# Shaping a minibinder against a glyoxalase-like protein

How can a small protein fit a surface where oily, polar and charged groups lie side by side? This site, on a glyoxalase-like domain-containing protein from Pezizales, is made largely of strands and loops. A binder has to cover its nonpolar patches while accommodating neighbours that would otherwise interact with water.

Target sequence: MAPAQIDHVVVLVPYQDLLDPPKWVTENFTLTPGGRHSDGKTENKLIVFSDGTYIELIAFINDNPSLRRGHPWGNKSYGFIDFALTTPAGSNFDYAGLRGRINQKSGSLGIDYDQPIEGGRKRDDGVDVRWKVTFPKNVVGAGVPGSDISRRGEIPFWCHDIAGRELRVDTAAANVTHPSGVKGIAQFTILVPDGKMDSYVDLYSSIMDSKPVRVFGTTRLPLETPISVPGLVKPWVFVEPPTLDVEKKRLQERGPGIIEIALRLGVEGKVGVGRPSIDENGVWIHFLK

Starting binder sequence: MSKEKSIFWKLFIESEDDGAPHFPFANQEVLREHILEYYEEELEEKDPELKDFLENMEEGDIEKVVERFAEYGVSLYIFKIEMN

Modelled complex:
């Protein structure tokens, strides 16, 4: 299979935060205009990095509760709600291989993927952006009770452009130059139940088709990026159980999923107690040099 | 009544291109003990003065520790986190 790449991290915000972005956004990031998704329910703005990865700030239009009903993210709290993977531009997505790998590892978490479906959005300049998304689902008969919603946010989805990626993700210098100096996603942490660590690590390893690395008692998986930037370390996904009460509470309240990300400032040299972390409305971001 | 924030510390340790292992701690004292546990033998051999400093340091001296580890090619990133 073509190597898995981190495509983007999804952050749910109040609609007003798209219209008038808060200080934690404007002090650290340059925003790229987004658009309204073709389903008519959400709008976004992007924080685009030089390695082609991005953070999507998404909101339900006017915070209208009726737009949340039946939406896969409709019951999510503000903050990190999902993440997407992709494969190199021009490669064929090996959907059958993905499902085969998950099935070979016994599928102990009861996870499968639906067929790719078409999605899109209209940019503020009127350009239609089209892609295919491949969402996780429960295996039929897996006995996962009480969910009308897919396993969105716990398990990544796949995003593959129909037209060129540059229409969706514009890495022009002005867009990827941030007040903070951020160059890309260094790593992010997926919080999972302690008793299910091996199951989640096996599943993510199967999804990403990569071997986990264990160092200092931590478990991580490497990912590629859409654009290779000389000198920029490629991202890692950490899979961790909660250790502090605040993390146990987060897991209990939101379920498994991204708890935090660290961003790379792209500067070599001496490091120290650096730029303060962002802790805002379910968003937890650290800065590494 | 007034809202209290949970305060904890986050340590990232980076020395190679294979990610930065990271750990949450309830307070800076536990964070310091963690650094000592992972680097005790290396510090004893190569920089016993830093080991003694780290063992006896007060809060607020952490910047010197970070600077000395950087001289050995180990980047320590230490964040104080205040959460609701």

All structures and outcomes here are computational predictions, and none has been measured. Each design is compared with its parent, the highest-ranked sequence up to that point. The binder has 84 residues, and every target residue discussed is numbered above 180.

## 1. What does F25A do in the binder's second strand?

The design ranks far better and becomes the parent. Neither Phe25 nor Ala25 does more than graze the target's Leu244, so direct contacts do not explain the gain. Elsewhere, binder Glu41 and Glu42 settle against Phe216, while Pro21 loses its packing on Arg220 and His22 its hydrogen bond to Glu240. Removing the ring may let the binder sit differently.

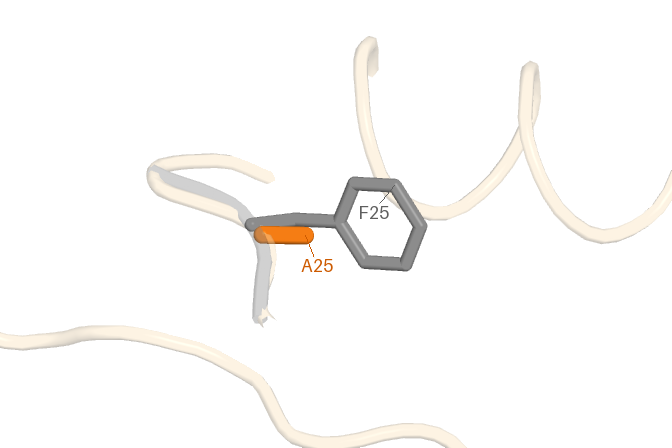
F25A is shown with the old side chain in gray and the new in orange; target residues, blue in close-ups, are too distant to appear here. The close-ups each come from a single predicted structure, whose polar contacts are dashed; only those that persist from model to model count as bonds in the text.

## 2. How does A20L, in the same strand, fare?

It ranks far worse, and the parent keeps alanine. Ala20 makes a backbone hydrogen bond to the target's Gln187, which leucine gives up while reaching Leu288. Binder Pro24 also loses contact with Glu247. In this parent, the larger side chain seems to disturb the strand's seating more than its packing can repay.

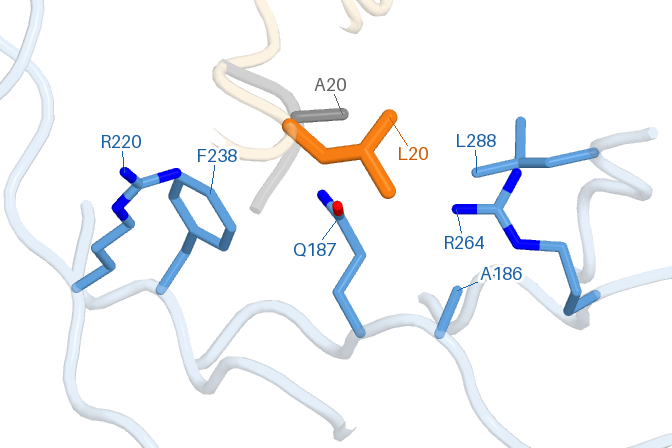
A20L is shown with target residues including Gln187, Arg220, Phe238 and Leu288.

## 3. Does E82D, in the third strand, matter?

The ranking is about the same, so the parent stays. The edit shortens the side chain and keeps its negative charge. Either acid only skims the target's Asp279, which suggests there is little interaction to alter.

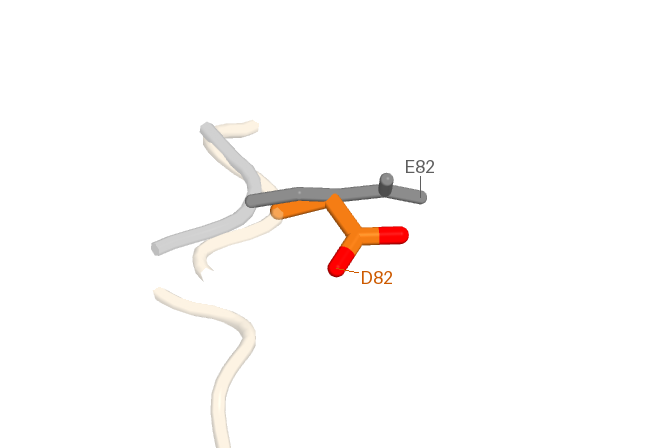
E82D is shown with no target residue near enough to draw.

## 4. What follows from G19S in the second strand?

Serine ranks worse and is dropped. Gly19 has only glancing contacts, whereas Ser19 packs against and hydrogen-bonds to the target's Trp236 and makes a backbone hydrogen bond to Arg220. However, binder Asp18 loses its own backbone bond to Arg220, and His22 loses its bond to Thr189 and its packing on Phe238. The cost to these neighbours may outweigh the local gains.

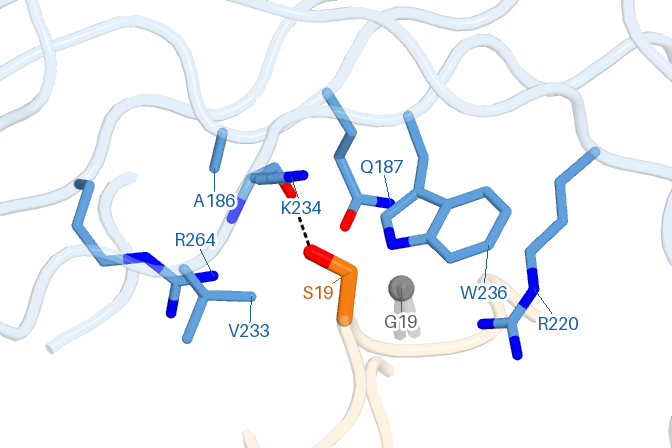
G19S appears among target residues including Gln187, Arg220 and Trp236.

## 5. How does the first helix respond to Y38I?

This design ranks far worse, so Tyr38 remains. Tyrosine rests against Phe216 in a target loop, which isoleucine scarcely reaches. Binder Phe12 also loses contact with Gln187 and Ala262. Although hydrophobic, isoleucine probably lacks the length and flat face that suit an aromatic partner.

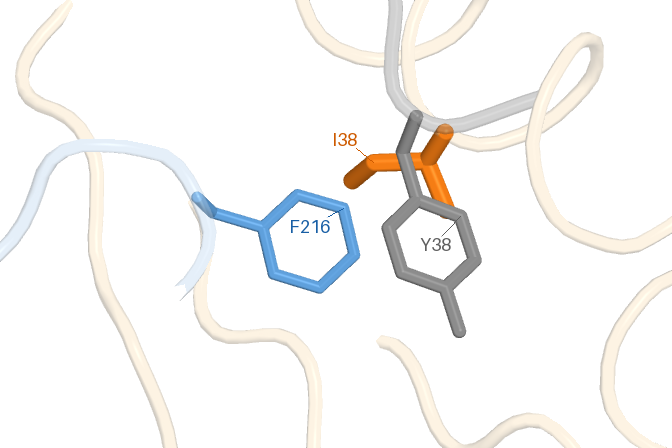
Y38I is shown beside the target's Phe216.

## 6. What happens with H22F in the second strand?

The result ranks worse, and histidine is retained. Both rings lie against the target's Thr189, Phe238 and Glu240, but phenylalanine cannot make histidine's hydrogen bond to Thr189. Binder Phe12, Phe23 and Pro24 also lose contacts. A purely nonpolar ring appears poorly matched to this partly polar, acidic patch.

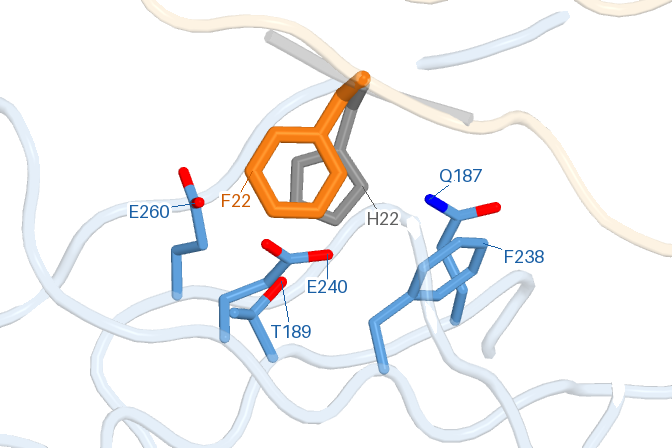
H22F is shown with the target's Gln187, Thr189, Phe238, Glu240 and Glu260.

## 7. Where does G19A rank?

It ranks worse than the parent, which keeps Gly19. Alanine turns glycine's faint contacts with the target's Arg220, Trp236 and Phe238 into packing, yet binder Asp18 again loses its backbone bond to Arg220. Because serine and alanine share this loss, the strand may depend on glycine's small size or backbone freedom.

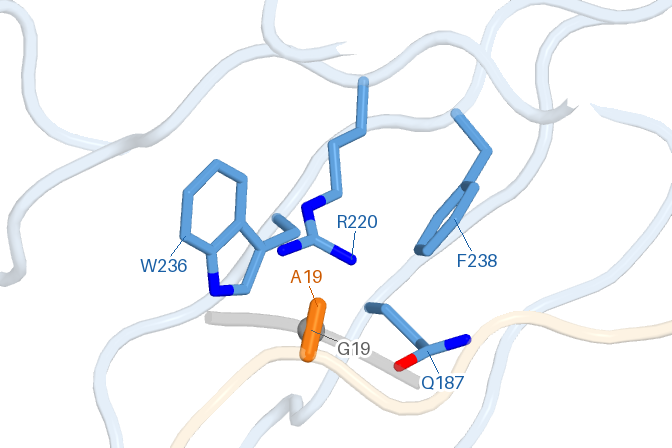
G19A appears with the target's Gln187, Arg220, Trp236 and Phe238.

## 8. What does A70W do in the third helix?

It leaves the ranking essentially unchanged and is not kept. Ala70 brushes the target's Lys270, while tryptophan leans on Gly269. That contact probably buries too little of the large ring to matter.

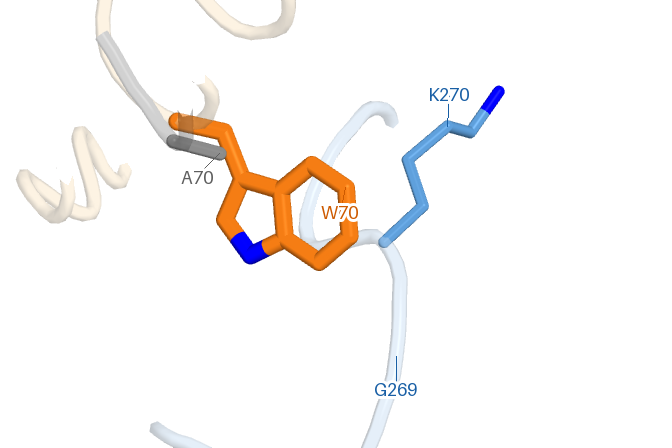
A70W is shown near the target's Gly269 and Lys270.

## 9. How does the second strand take P21L?

The design ranks better, making P21L/F25A the parent. Proline sits only loosely near the target's Val215 and Phe216, whereas leucine packs against both. Binder Ala20 switches its backbone hydrogen bond from Gln187 to Arg220 and meets Trp236 and Phe238, although His22 leaves Thr189. Both the hydrophobic contact and release from proline's backbone constraint could contribute.

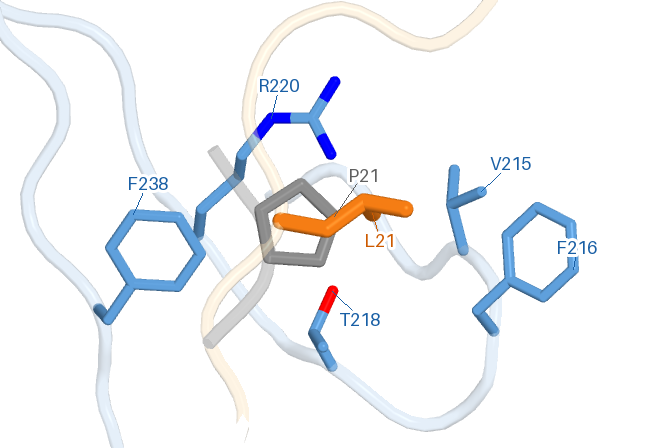
P21L is shown with the target's Val215, Phe216, Thr218, Arg220 and Phe238.

## 10. What comes of D18L, earlier in that strand?

It ranks about level with the parent, so Asp18 stays. Leucine preserves aspartate's contact with the target's Val215 and its backbone bond to Arg220, and also reaches Phe216. The backbone bond, which needs no particular side chain, may matter more here than extra nonpolar surface.

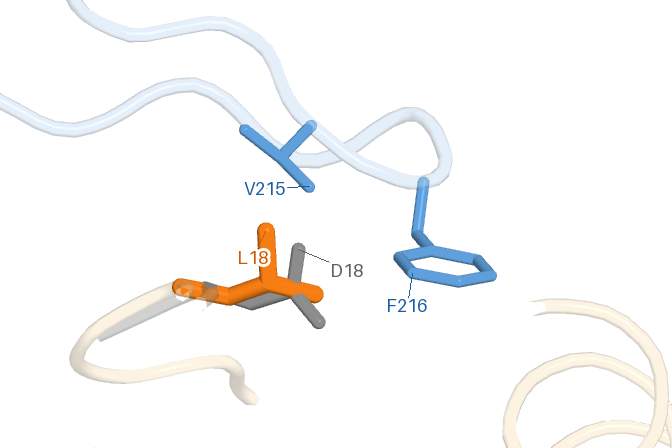
D18L appears beside the target's Val215 and Phe216.

## 11. Does H22K change the ranking?

Not appreciably, and the parent is retained. In this parent, His22 contacts the target's Phe238 and hydrogen-bonds to Glu240 and Glu260. Lysine keeps the Phe238 contact, forms salt bridges with those glutamates and bonds to Thr189, while binder Phe12 and Ala20 lose some packing. Taken with H22F, this suggests that the patch suits a hydrogen-bond donor, with no clear reward for a full positive charge.

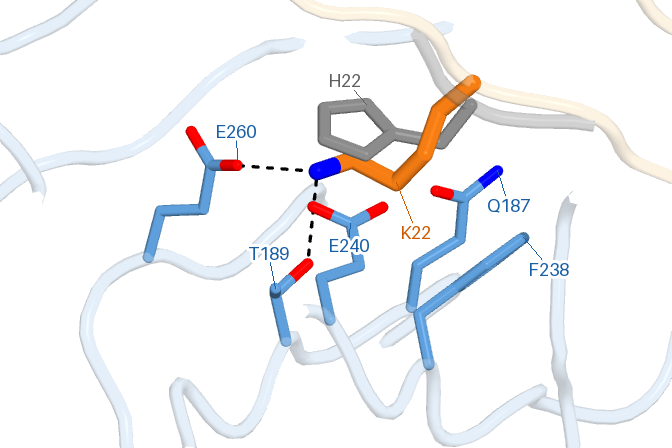
H22K is shown with target residues including Thr189, Phe238, Glu240 and Glu260.

## 12. How does D18Q compare?

Glutamine ranks about the same as aspartate and is not carried forward. It keeps the backbone bond to the target's Arg220 and shifts its packing from Val215 to Phe216, while binder Leu21 loses contact with Val215. Acidic, neutral polar and hydrophobic residues thus fare alike here, consistent with a role mainly for the backbone.

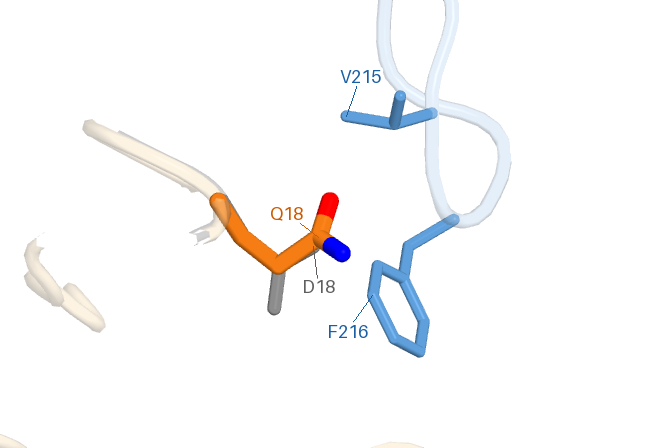
D18Q is shown next to the target's Val215 and Phe216.

## 13. What does A20L do in the P21L/F25A parent?

Here it ranks better and becomes the parent. Leu20 keeps alanine's backbone bond to the target's Arg220 and its contact with Phe238, and exchanges Trp236 for Gln187 and Leu288. Binder His22 gains a backbone bond to Thr218 but loses its hydrogen bond to Glu260.

The same edit ranks far worse in design 2, and the two parents differ only by P21L. A plausible reading is that Leu21 repositions the strand so that Leu20 fits without sacrificing a backbone bond.

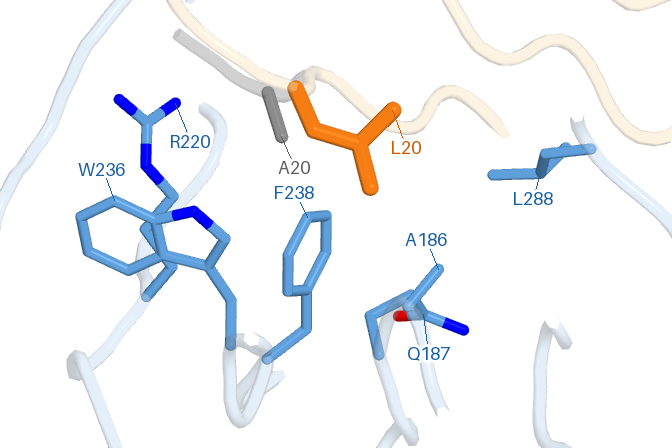
A20L appears among target residues including Gln187, Arg220, Trp236, Phe238 and Leu288.

## 14. What is the effect of L20E?

Glutamate ranks worse, so Leu20 stays. The backbone bond to the target's Arg220 survives, and Glu20 gains a salt bridge to Arg264 and contact with Trp236. Leucine's packing on Gln187, Phe238 and Leu288 disappears, as does binder His22's backbone bond to Thr218. The salt bridge probably cannot offset these losses and the cost of drawing a charge out of water.

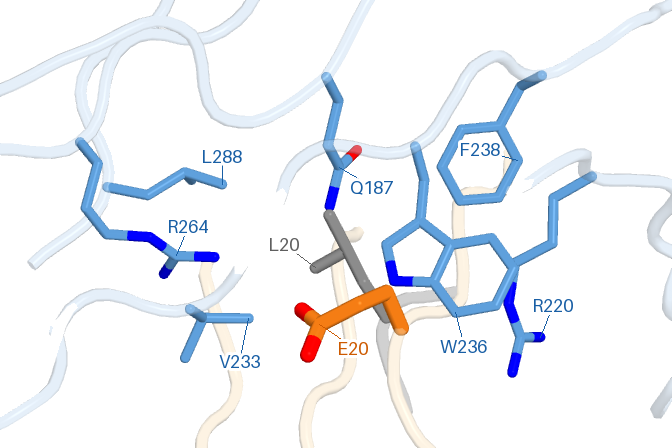
L20E is shown with target residues including Arg220, Trp236, Phe238, Arg264 and Leu288.

## What this target wants from a binder

The best design overall is A20L/P21L/F25A, which ranks far better than the start and has a confidently predicted interface.

Final binder sequence: MSKEKSIFWKLFIESEDDGLLHFPAANQEVLREHILEYYEEELEEKDPELKDFLENMEEGDIEKVVERFAEYGVSLYIFKIEMN

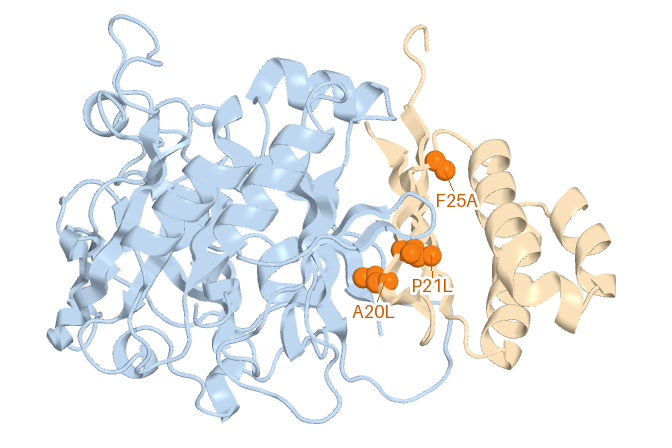
The final complex shows the target in pale blue and the binder in pale orange, with the side chains changed by A20L/P21L/F25A as orange spheres.

The predictions favor a broad hydrophobic face on the binder's strands. Phe8 and Met83 cover the target's Val246 and Trp284, while Phe12, Tyr77 and Phe79 gather around Leu288. Binder Lys10 pairs with Glu247 and Glu260, and Glu14 with Arg264. These binder positions are never edited, so their roles rest on modelled contacts alone.

Among the edited positions, the predictions favor a small residue at 25, an aromatic ring at 38 facing the target's Phe216, glycine at 19 and a hydrogen-bond donor at 22. They also favor leucine at 21 and, with that in place, leucine at 20. Position 18 accepts varied side chains while keeping its backbone bond, and the edits at 70 and 82 make little difference.

The rankings argue against adding a side chain at 19, placing phenylalanine at 22 or 25, using isoleucine at 38, putting glutamate at 20, or combining Leu20 with Pro21. On this surface, a new contact has to be weighed against what its neighbours lose.